# Swapping residues in a minibinder against Myroides beta-lactamase

The target was a beta-lactamase from Myroides.

Target sequence: MYKFLSSILLLASTTFVFAQSKPLKVEKLQDNIYVYITYQMYNGVEYSSNALYIVTDEGAILIDTPWDKEQNDPLVEHIRKQHNKEVKWVITTHFHEDRSGGLDYFRKAGAETYTYALTNEILKNRNEPQAEFTFGKEKHFTFGKEEIVVYFLGEGHSKDNTVVWFPKEKVLYGGCLIKSAEATDIGYIGDGNTDAWPATIKAVKSKFKQAKTVIPGHDNWNQSGHIENTERILSAYNAQKVKNNKQI

Starting minibinder: SAAKIRQIVRIQRSRGSNAKPIEVVKQYYEQSPGFGEEEKEALRELIRDMLENGALTPEQRAELEEILAEL

Here is the predicted structure of the unmutated complex.
């Protein structure tokens, strides 16, 4: 009497259902500056986030961290393989997960981490990992031959949003303060200030007239008109907000 | 699952525009006849967050309000 326990493991019995992680994409901006794009995938819908890395003789600088934390290791490996460099320095541009979410990862990986003082205050109050070092409303960095200036010019997308200026390359990294030229609306404003945002954009326009390239926080970066479209959709939203209040 | 839907609320607070979150809401709404109450409530939470914290156009707002009323 032979009892064969079926050794047929149901290969489909452990179908692992998880959101598919899309690999990061790297596109050269100019010189030693690269745009890296990470994704969030939900129910077949793809969301993209733009960030920067900069290659120097002493290592790589990140401006913001991967939105998808599964891309932290791939980003480090990409920079090692393509440039033979380590990530040495991280600057984040506001407290949201698509910017500051990787602070603890990169600190533990040996990078120096920096953010605006208000950003760290917000992260602390939320019990989220902070940057090691903070800066005020204007911070000049020199790392190797790379000059970077970080500015807080006012509230907008968030109360702490900063922009990053590359004076030699004439690149403005707008982060989430600047929407893409293709954006049809301002998006999430629950942590921002739509009343202050117009003045903040005016300050950006006035200060960065020399900018040859502007990088928005999300969507297609390789176009012109990002600042102008941000003004247009913000103005439309604020006008509709005033109209709705009068009709109450 | 309800947990997956609630995770989307947190992540969508970082994104650039409302068009993609609205696409996600519409896709979940199409699936919602098969949802249990926990999943339906998670979808309501997502919609309420967008209505409260999204810079919605009047057309986007009206569409979300209609979906919310049907859930």
């Amino acid at each position: 009497m032979y009892k064969f326990l079926s050794s047929i493991l149901l290969l489909a019995s452990t179908t692992f259902v998880f959101a598919q992680s899309k690999p990061l994409k790297v596109e050269k901006l100019q010189d030693n500056i690269y745009v890296y794009i990470t994704y969030q995938m939900y129910n077949g819908v793809e969301y993209s986030s733009n960030a920067l890395y900069i290659v120097t003789d002493e290592g790589a600088i990140l401006i913001d961290t991967p939105w998808d934390k599964e891309q932290n290791d791939p980003l480090v490996e990409h920079i090692r393989k393509q440039h033979n460099k380590e990530v040495k320095w991280v600057i984040t541009t506001h407290f949201h997960e698509d910017r500051s979410g990787g602070l603890d990862y990169f600190r533990k990986a040996g990078a120096e981490t920096y953010t605006y003082a208000l950003t760290n205050e917000i992260l602390k109050n939320r019990n989220e990992p902070q940057a090691e070092f903070t800066f005020g409303k204007e911070k000049h960095f020199t790392f190797g031959k790379e000059e970077i200036v970080v500015y807080f010019l006012g509230e907008g997308h968030s109360k702490d949003n900063t922009v990053v200026w590359f004076p030699k390359e004439k690149v403005l990294y707008g982060g989430c303060l600047i929407k893409s030229a293709e954006a049809t609306d301002i998006g999430y404003i629950g942590d921002g200030n739509t009343d202050a945002w117009p003045a903040t954009i005016k300050a950006v326009k006035s200060k960065f007239k020399q900018a040859k390239t502007v990088i928005p926080g999300h969507d297609n970066w390789n176009q012109s008109g990002h600042i102008e479209n941000t003004e247009r959709i913000l103005s439309a939203y604020n006008a509709q907000k005033v109209k709705n209040n009068k009709q109450i | 699952s309800a947990a997956k839907i609630r995770q989307i609320v947190r992540i969508q607070r970082s994104r650039g525009s409302n068009a993609k979150p609205i696409e996600v809401v519409k896709q979940y709404y199409e699936q919602s006849p098969g949802f249990g109450e926990e999943e339906k409530e998670a979808l309501r939470e997502l919609i309420r967050d967008m209505l409260e914290n999204g810079a919605l156009t009047p057309e986007q707002r009206a569409e979300l309000e209609e979906i919310l009323a049907e859930l």

Nothing here was made or assayed, so every structure and binding effect is a prediction.

## Variant 1: R13H + N18T + K20R

Binder R13 rested against target Y188, and binder N18 hydrogen-bonded to target D185. Binder K20 lay along target V45, E46 and Y47, bonding to the E46 backbone.

The variant underperformed the starting design by a wide margin in silico. It could not be placed reliably on the target, leaving no contacts to explain the loss. Disturbing three interface positions at once may have been too much.

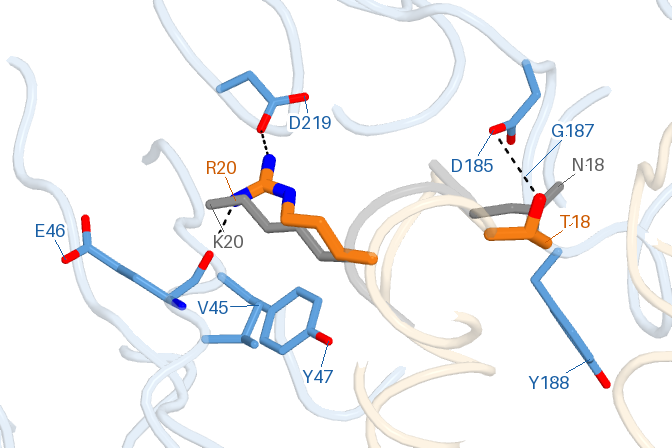
K20R and N18T near target V45, E46, Y47 and D185, with old side chains in gray, new ones in orange and target residues in blue. These views use one predicted model apiece and draw its polar contacts as dashes; only those that persist from model to model count as bonds in the text.

## Variant 2: R13F + V24I + T57K

In the binder, R13 leaned on target Y188, V24 sat against target V45 and Y47, and T57 grazed target T184.

Predicted binding weakened sharply, again without a trustworthy pose. Both variants so far had removed R13, which made it a suspect, though neither isolated it.

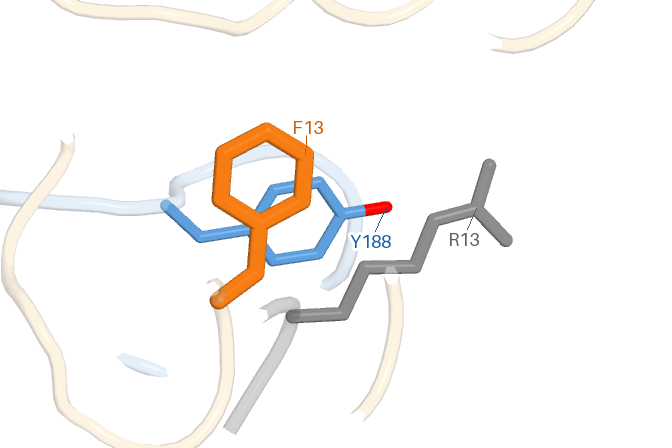
R13F beside target Y188.

## Variant 3: Q12W + S14R

Both positions lay in the binder's first helix. Q12 hydrogen-bonded to target Y47, while S14 touched target W67 and D98 and made a backbone bond to H218.

The pair outperformed the start in silico and became the best design so far. W12 settled against target Y188. R14 retained the serine's contacts and extended to target H96 and E97, although it approached the positively charged R126. Aromatic packing and a long cation beside two acidic residues could both have helped. The binder's second helix also rearranged its contacts, with V24 trading target V45 for Y42.

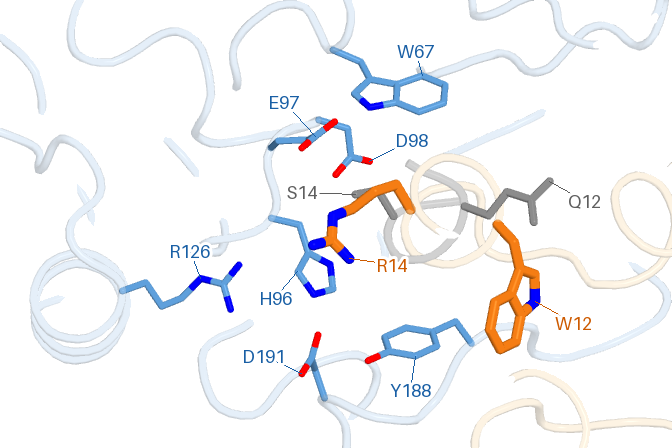
S14R and Q12W with target W67, H96, E97, D98, R126 and Y188.

## Variant 4: R15K + Y28V

Binder R15, in the loop after the first helix, contacted target Y47. Binder Y28 lay against target Y42 and hydrogen-bonded to it.

Predicted binding was essentially unchanged, and the swaps were not kept. K15 still touched Y47, adding a salt bridge to target D219 and a backbone bond to H218, whereas V28 only skimmed Y42 and N43. A gain and a loss may have cancelled, or neither mattered much.

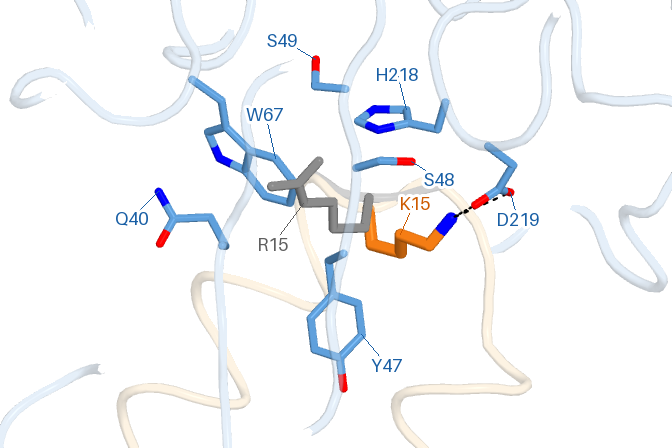
R15K among target Y47, W67, H218 and D219.

## Variant 5: Q7K

Binder Q7, in the first helix, made only glancing contact with target Y42.

This swap was predicted to strengthen binding and was carried forward. K7 now lay against Y42. Lysine's long hydrocarbon stem can cover an aromatic ring while its charge stays in water, which probably suited this site.

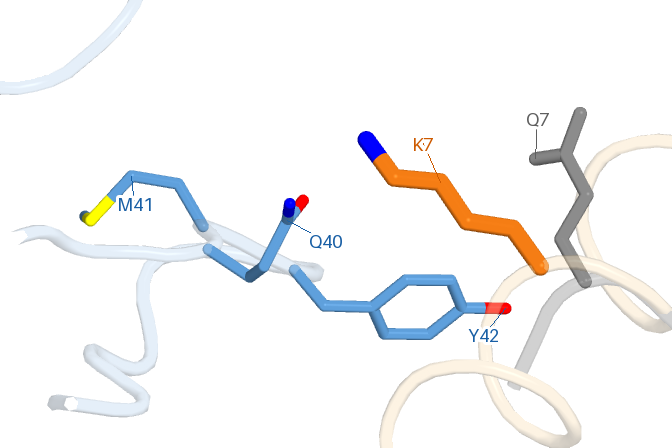
Q7K near target Q40, M41 and Y42.

## Variant 6: K4E

Near the binder's N-terminus, K4 touched target F18 and Y42, hydrogen-bonded to N43 and bonded to Y42 through its backbone.

In silico, the variant underperformed the best design so far. Only the backbone bond survived. Glutamate is shorter and cannot donate a side-chain hydrogen bond, so it apparently replaced neither the packing nor the polar contact.

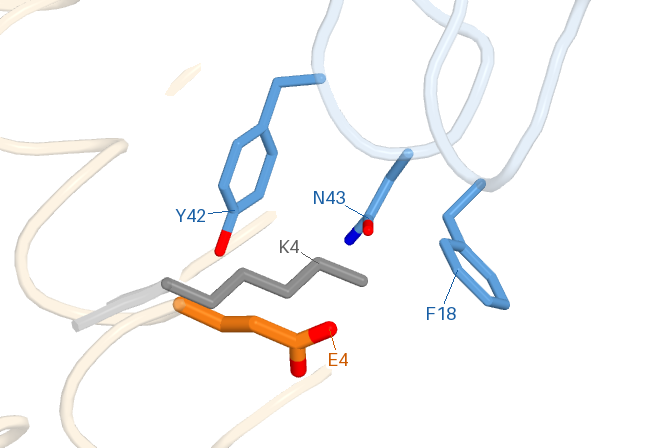
K4E with target F18, Y42 and N43.

## Variant 7: R14N + R15H + A55I

In the current model, binder R14 spanned target W67, H96, E97 and D98, forming a salt bridge with E97. Binder R15 touched target Y47 and paired with D219. In the binder's later loop, A55 nestled against target I186, I189 and Y237 and made a backbone bond to G187.

The combination was predicted to weaken binding. N14 bonded to the backbone of target E97 and D98 but lost the salt bridge and the H96 contact. H15 touched target H218 and hydrogen-bonded to D219, and I55 additionally reached target T194. Shortening position 14 was a plausible cost, but the three effects could not be separated.

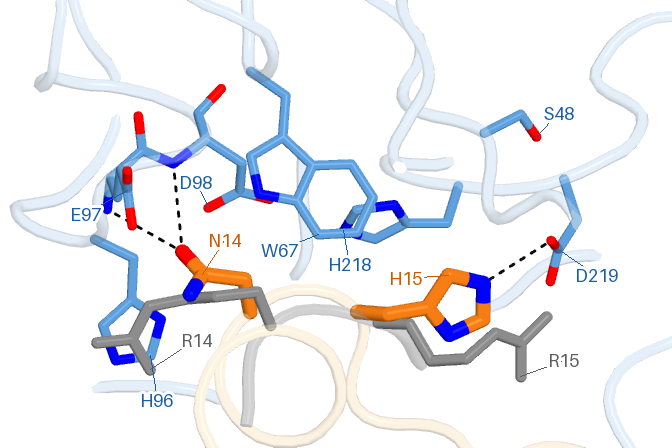
R14N and R15H near target W67, H96, E97, D98, H218 and D219.

## Variant 8: N18L + A55S + L56K

Binder N18 held target D185 through side-chain and backbone hydrogen bonds and touched G187. Binder A55 faced target I186, I189 and Y237, which binder L56 only brushed.

A large drop in predicted binding followed. L18 retained the backbone bond but could not make the side-chain one. S55 bonded to the target backbone at I186 and G187 while losing I189, and K56 found no lasting partner. Putting a nonpolar group beside an acid and a hydroxyl beside a nonpolar patch may both have been costly.

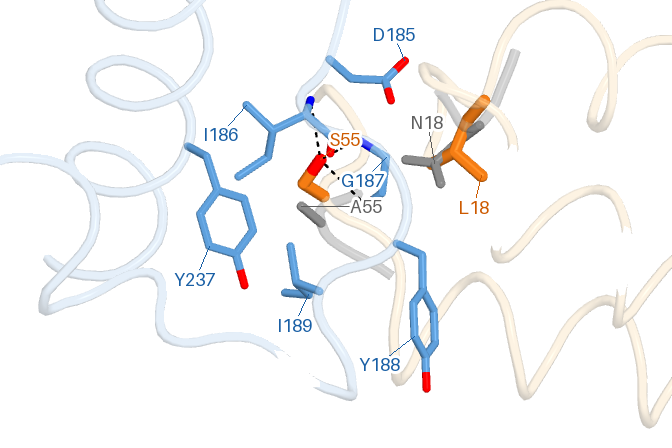
A55S and N18L with target D185, I186, G187, I189 and Y237.

## Variant 9: R15H

Binder R15 lay against target Y47 and formed a salt bridge with D219.

On its own, this swap outperformed the best design so far in silico and was adopted. H15 contacted target Y47, W67 and H218 and hydrogen-bonded to D219. Binder G16 gained backbone bonds to target G187 and Y188, and binder K7 gained one to the backbone of target M41. A more compact side chain may have let the loop seat more closely. The result also pointed to R14N, A55I or both as the burden in variant 7.

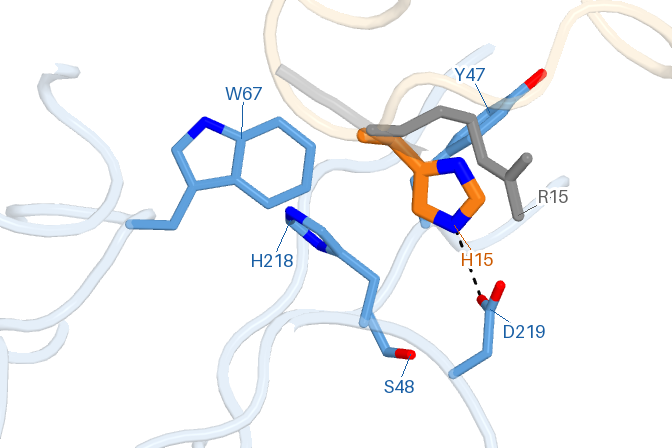
R15H among target Y47, W67, H218 and D219.

## Variant 10: R13L

Binder R13 both leaned on target Y188 and hydrogen-bonded to it.

Leucine here was predicted to weaken binding. It preserved the packing but not the hydrogen bond, and binder G16 lost its backbone bond to target G187. Arginine's combination of reach and a polar tip seemed to matter, consistent with the histidine and phenylalanine variants.

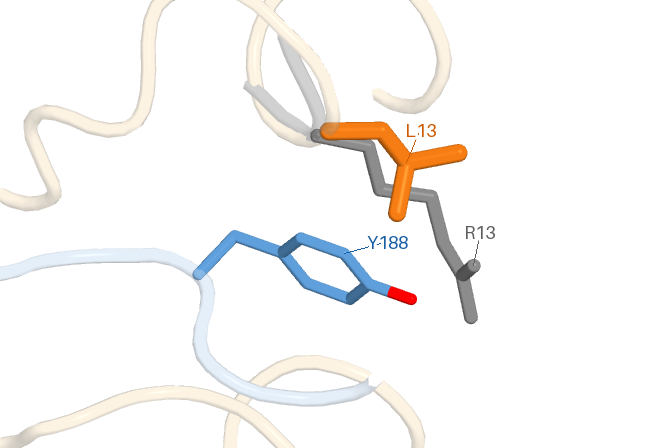
R13L beside target Y188.

## Variant 11: A55I

The methyl group of binder A55 met target I186, I189 and Y237, while its backbone bonded to G187.

The single swap underperformed in silico. I55 kept all those contacts and added target T194, yet binder G16 lost its bond to G187. The branched side chain may have nudged the nearby backbones apart, outweighing the extra packing.

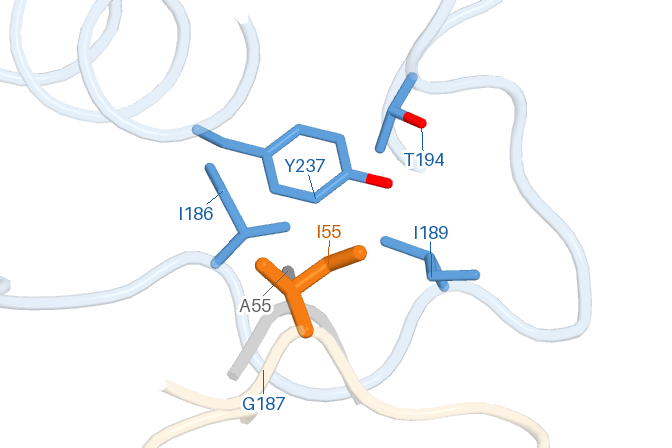
A55I with target I186, G187, I189, T194 and Y237.

## Variant 12: G54M

Binder G54, in the loop after the third helix, made faint contact with target G187, I189 and Y237.

Predicted binding fell steeply. M54 gained no firm contacts, while three binder–target contacts disappeared elsewhere: K7 with M41, H15 with W67 and G16 with Y188. The turn probably needed a backbone shape that glycine adopts easily, though the contacts alone did not establish this.

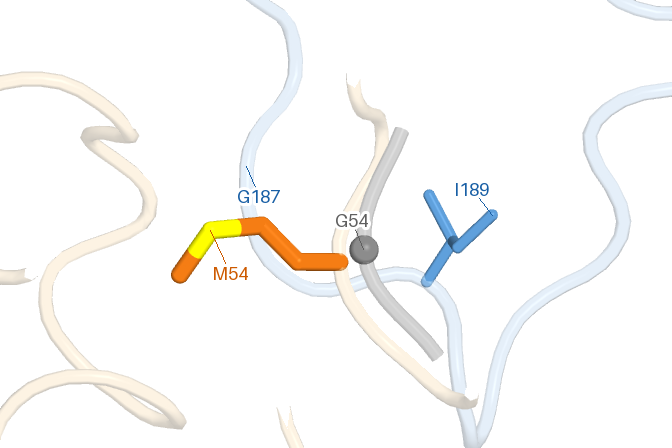
G54M near target G187 and I189.

## Variant 13: R14K + G16E

Binder R14 reached across target W67, H96, E97 and D98, with its salt bridge to E97. Binder G16 made backbone bonds to target G187 and Y188.

This pair underperformed badly in silico. K14 kept the packing but lost the salt bridge. E16 reached target H157, C176 and H218 and paired with K179, but it also came close to the acidic D98, and the Y188 bond was gone. Crowding and charge repulsion may have offset the new contacts, although the lysine could share the blame.

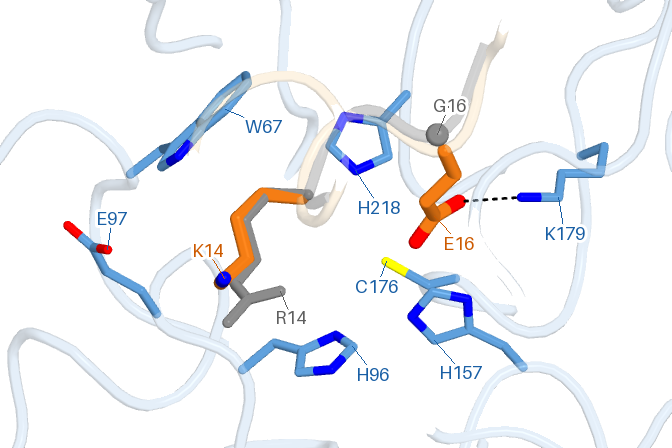
R14K and G16E among target W67, H96, E97, H157, C176, K179 and H218.

## Variant 14: H15N + S17D + A55G

Binder H15 contacted target Y47, W67, H218 and D219, and binder S17 lightly touched target K179 and D185. Binder A55 sat against target I186, I189 and Y237.

Together the swaps were predicted to strengthen binding, and all three were carried forward. D17 rested on target A183 and D185 and hydrogen-bonded to both the side chain and backbone of T184, despite the nearby negative charges of D185 and D219. N15 kept only Y47, and G55 only its backbone bond to G187. Binder G16 exchanged its bonds to target G187 and Y188 for one to K179.

With so much lost, the contacts explained the gain only partly. The T184 bonds may have compensated, or smaller residues may have relaxed the fit.

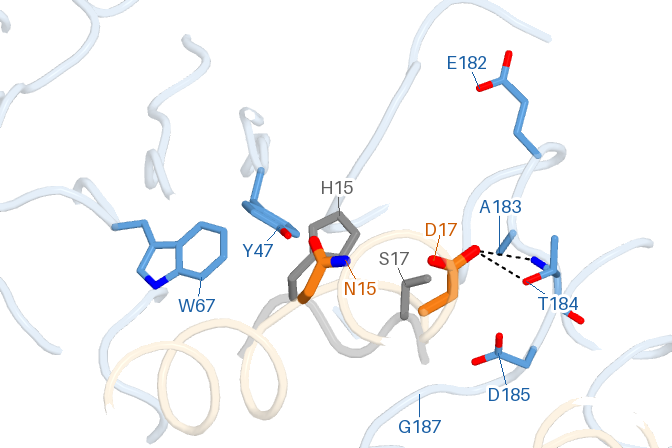
H15N and S17D with target Y47, W67, A183, T184 and D185.

## Variant 15: K20D

Binder K20, in the second helix, stretched along target V45 and Y47 and hydrogen-bonded to the backbone of E46.

The charge reversal was predicted to weaken binding greatly and was dropped. The binder shifted, leaving D20 against target G187 and the similarly charged D185. Binder K4 lost its hold on target Y42, and binder I11 left target Q40. A short acid probably could not replace lysine's link to that target strand.

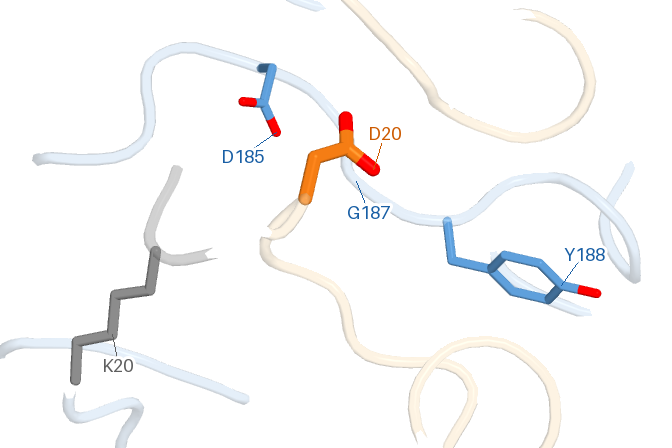
K20D near target D185, G187 and Y188, with the old binder laid onto the new pose.

## The resulting design

Variant 14 was the best overall. It far outperformed the start in silico, with a confidently modelled interface, and differed from it by Q7K + Q12W + S14R + R15N + S17D + A55G.

Final sequence: SAAKIRKIVRIWRRNGDNAKPIEVVKQYYEQSPGFGEEEKEALRELIRDMLENGGLTPEQRAELEEILAEL

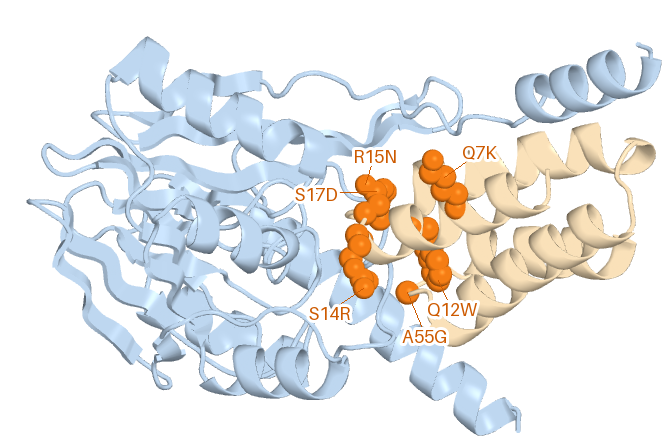
The final complex, with the target in pale blue, the binder in pale orange and side chains that differ from the start as orange spheres.

## What the target wants from a binder

The predictions favored covering the target's exposed aromatic residues. Binder K4, K7, I8, I11, V24 and Y28 surrounded target Y42, with lysine preferred over glutamate at 4 and over glutamine at 7. At target Y188, they favored the hydrogen-bonding R13, accompanied by W12. Binder R14 offered a long cation to target E97 and D98, though it was never changed alone.

Around target T184 and D185, the best model used short polar residues, binder D17 and N18. Binder K20 linked to the target's V45–Y47 stretch, where lysine's length and hydrogen-bond donor appeared useful.

In the binder's loops, the predictions favored compact residues: histidine or asparagine at 15, glycine at 16 and 54, and glycine or alanine at 55. They argued against acids at 4 and 20, loss of the polar tip at 13, and bulk at 54 or 55. Extra contacts, as with I55 and E16, did not guarantee stronger predicted binding.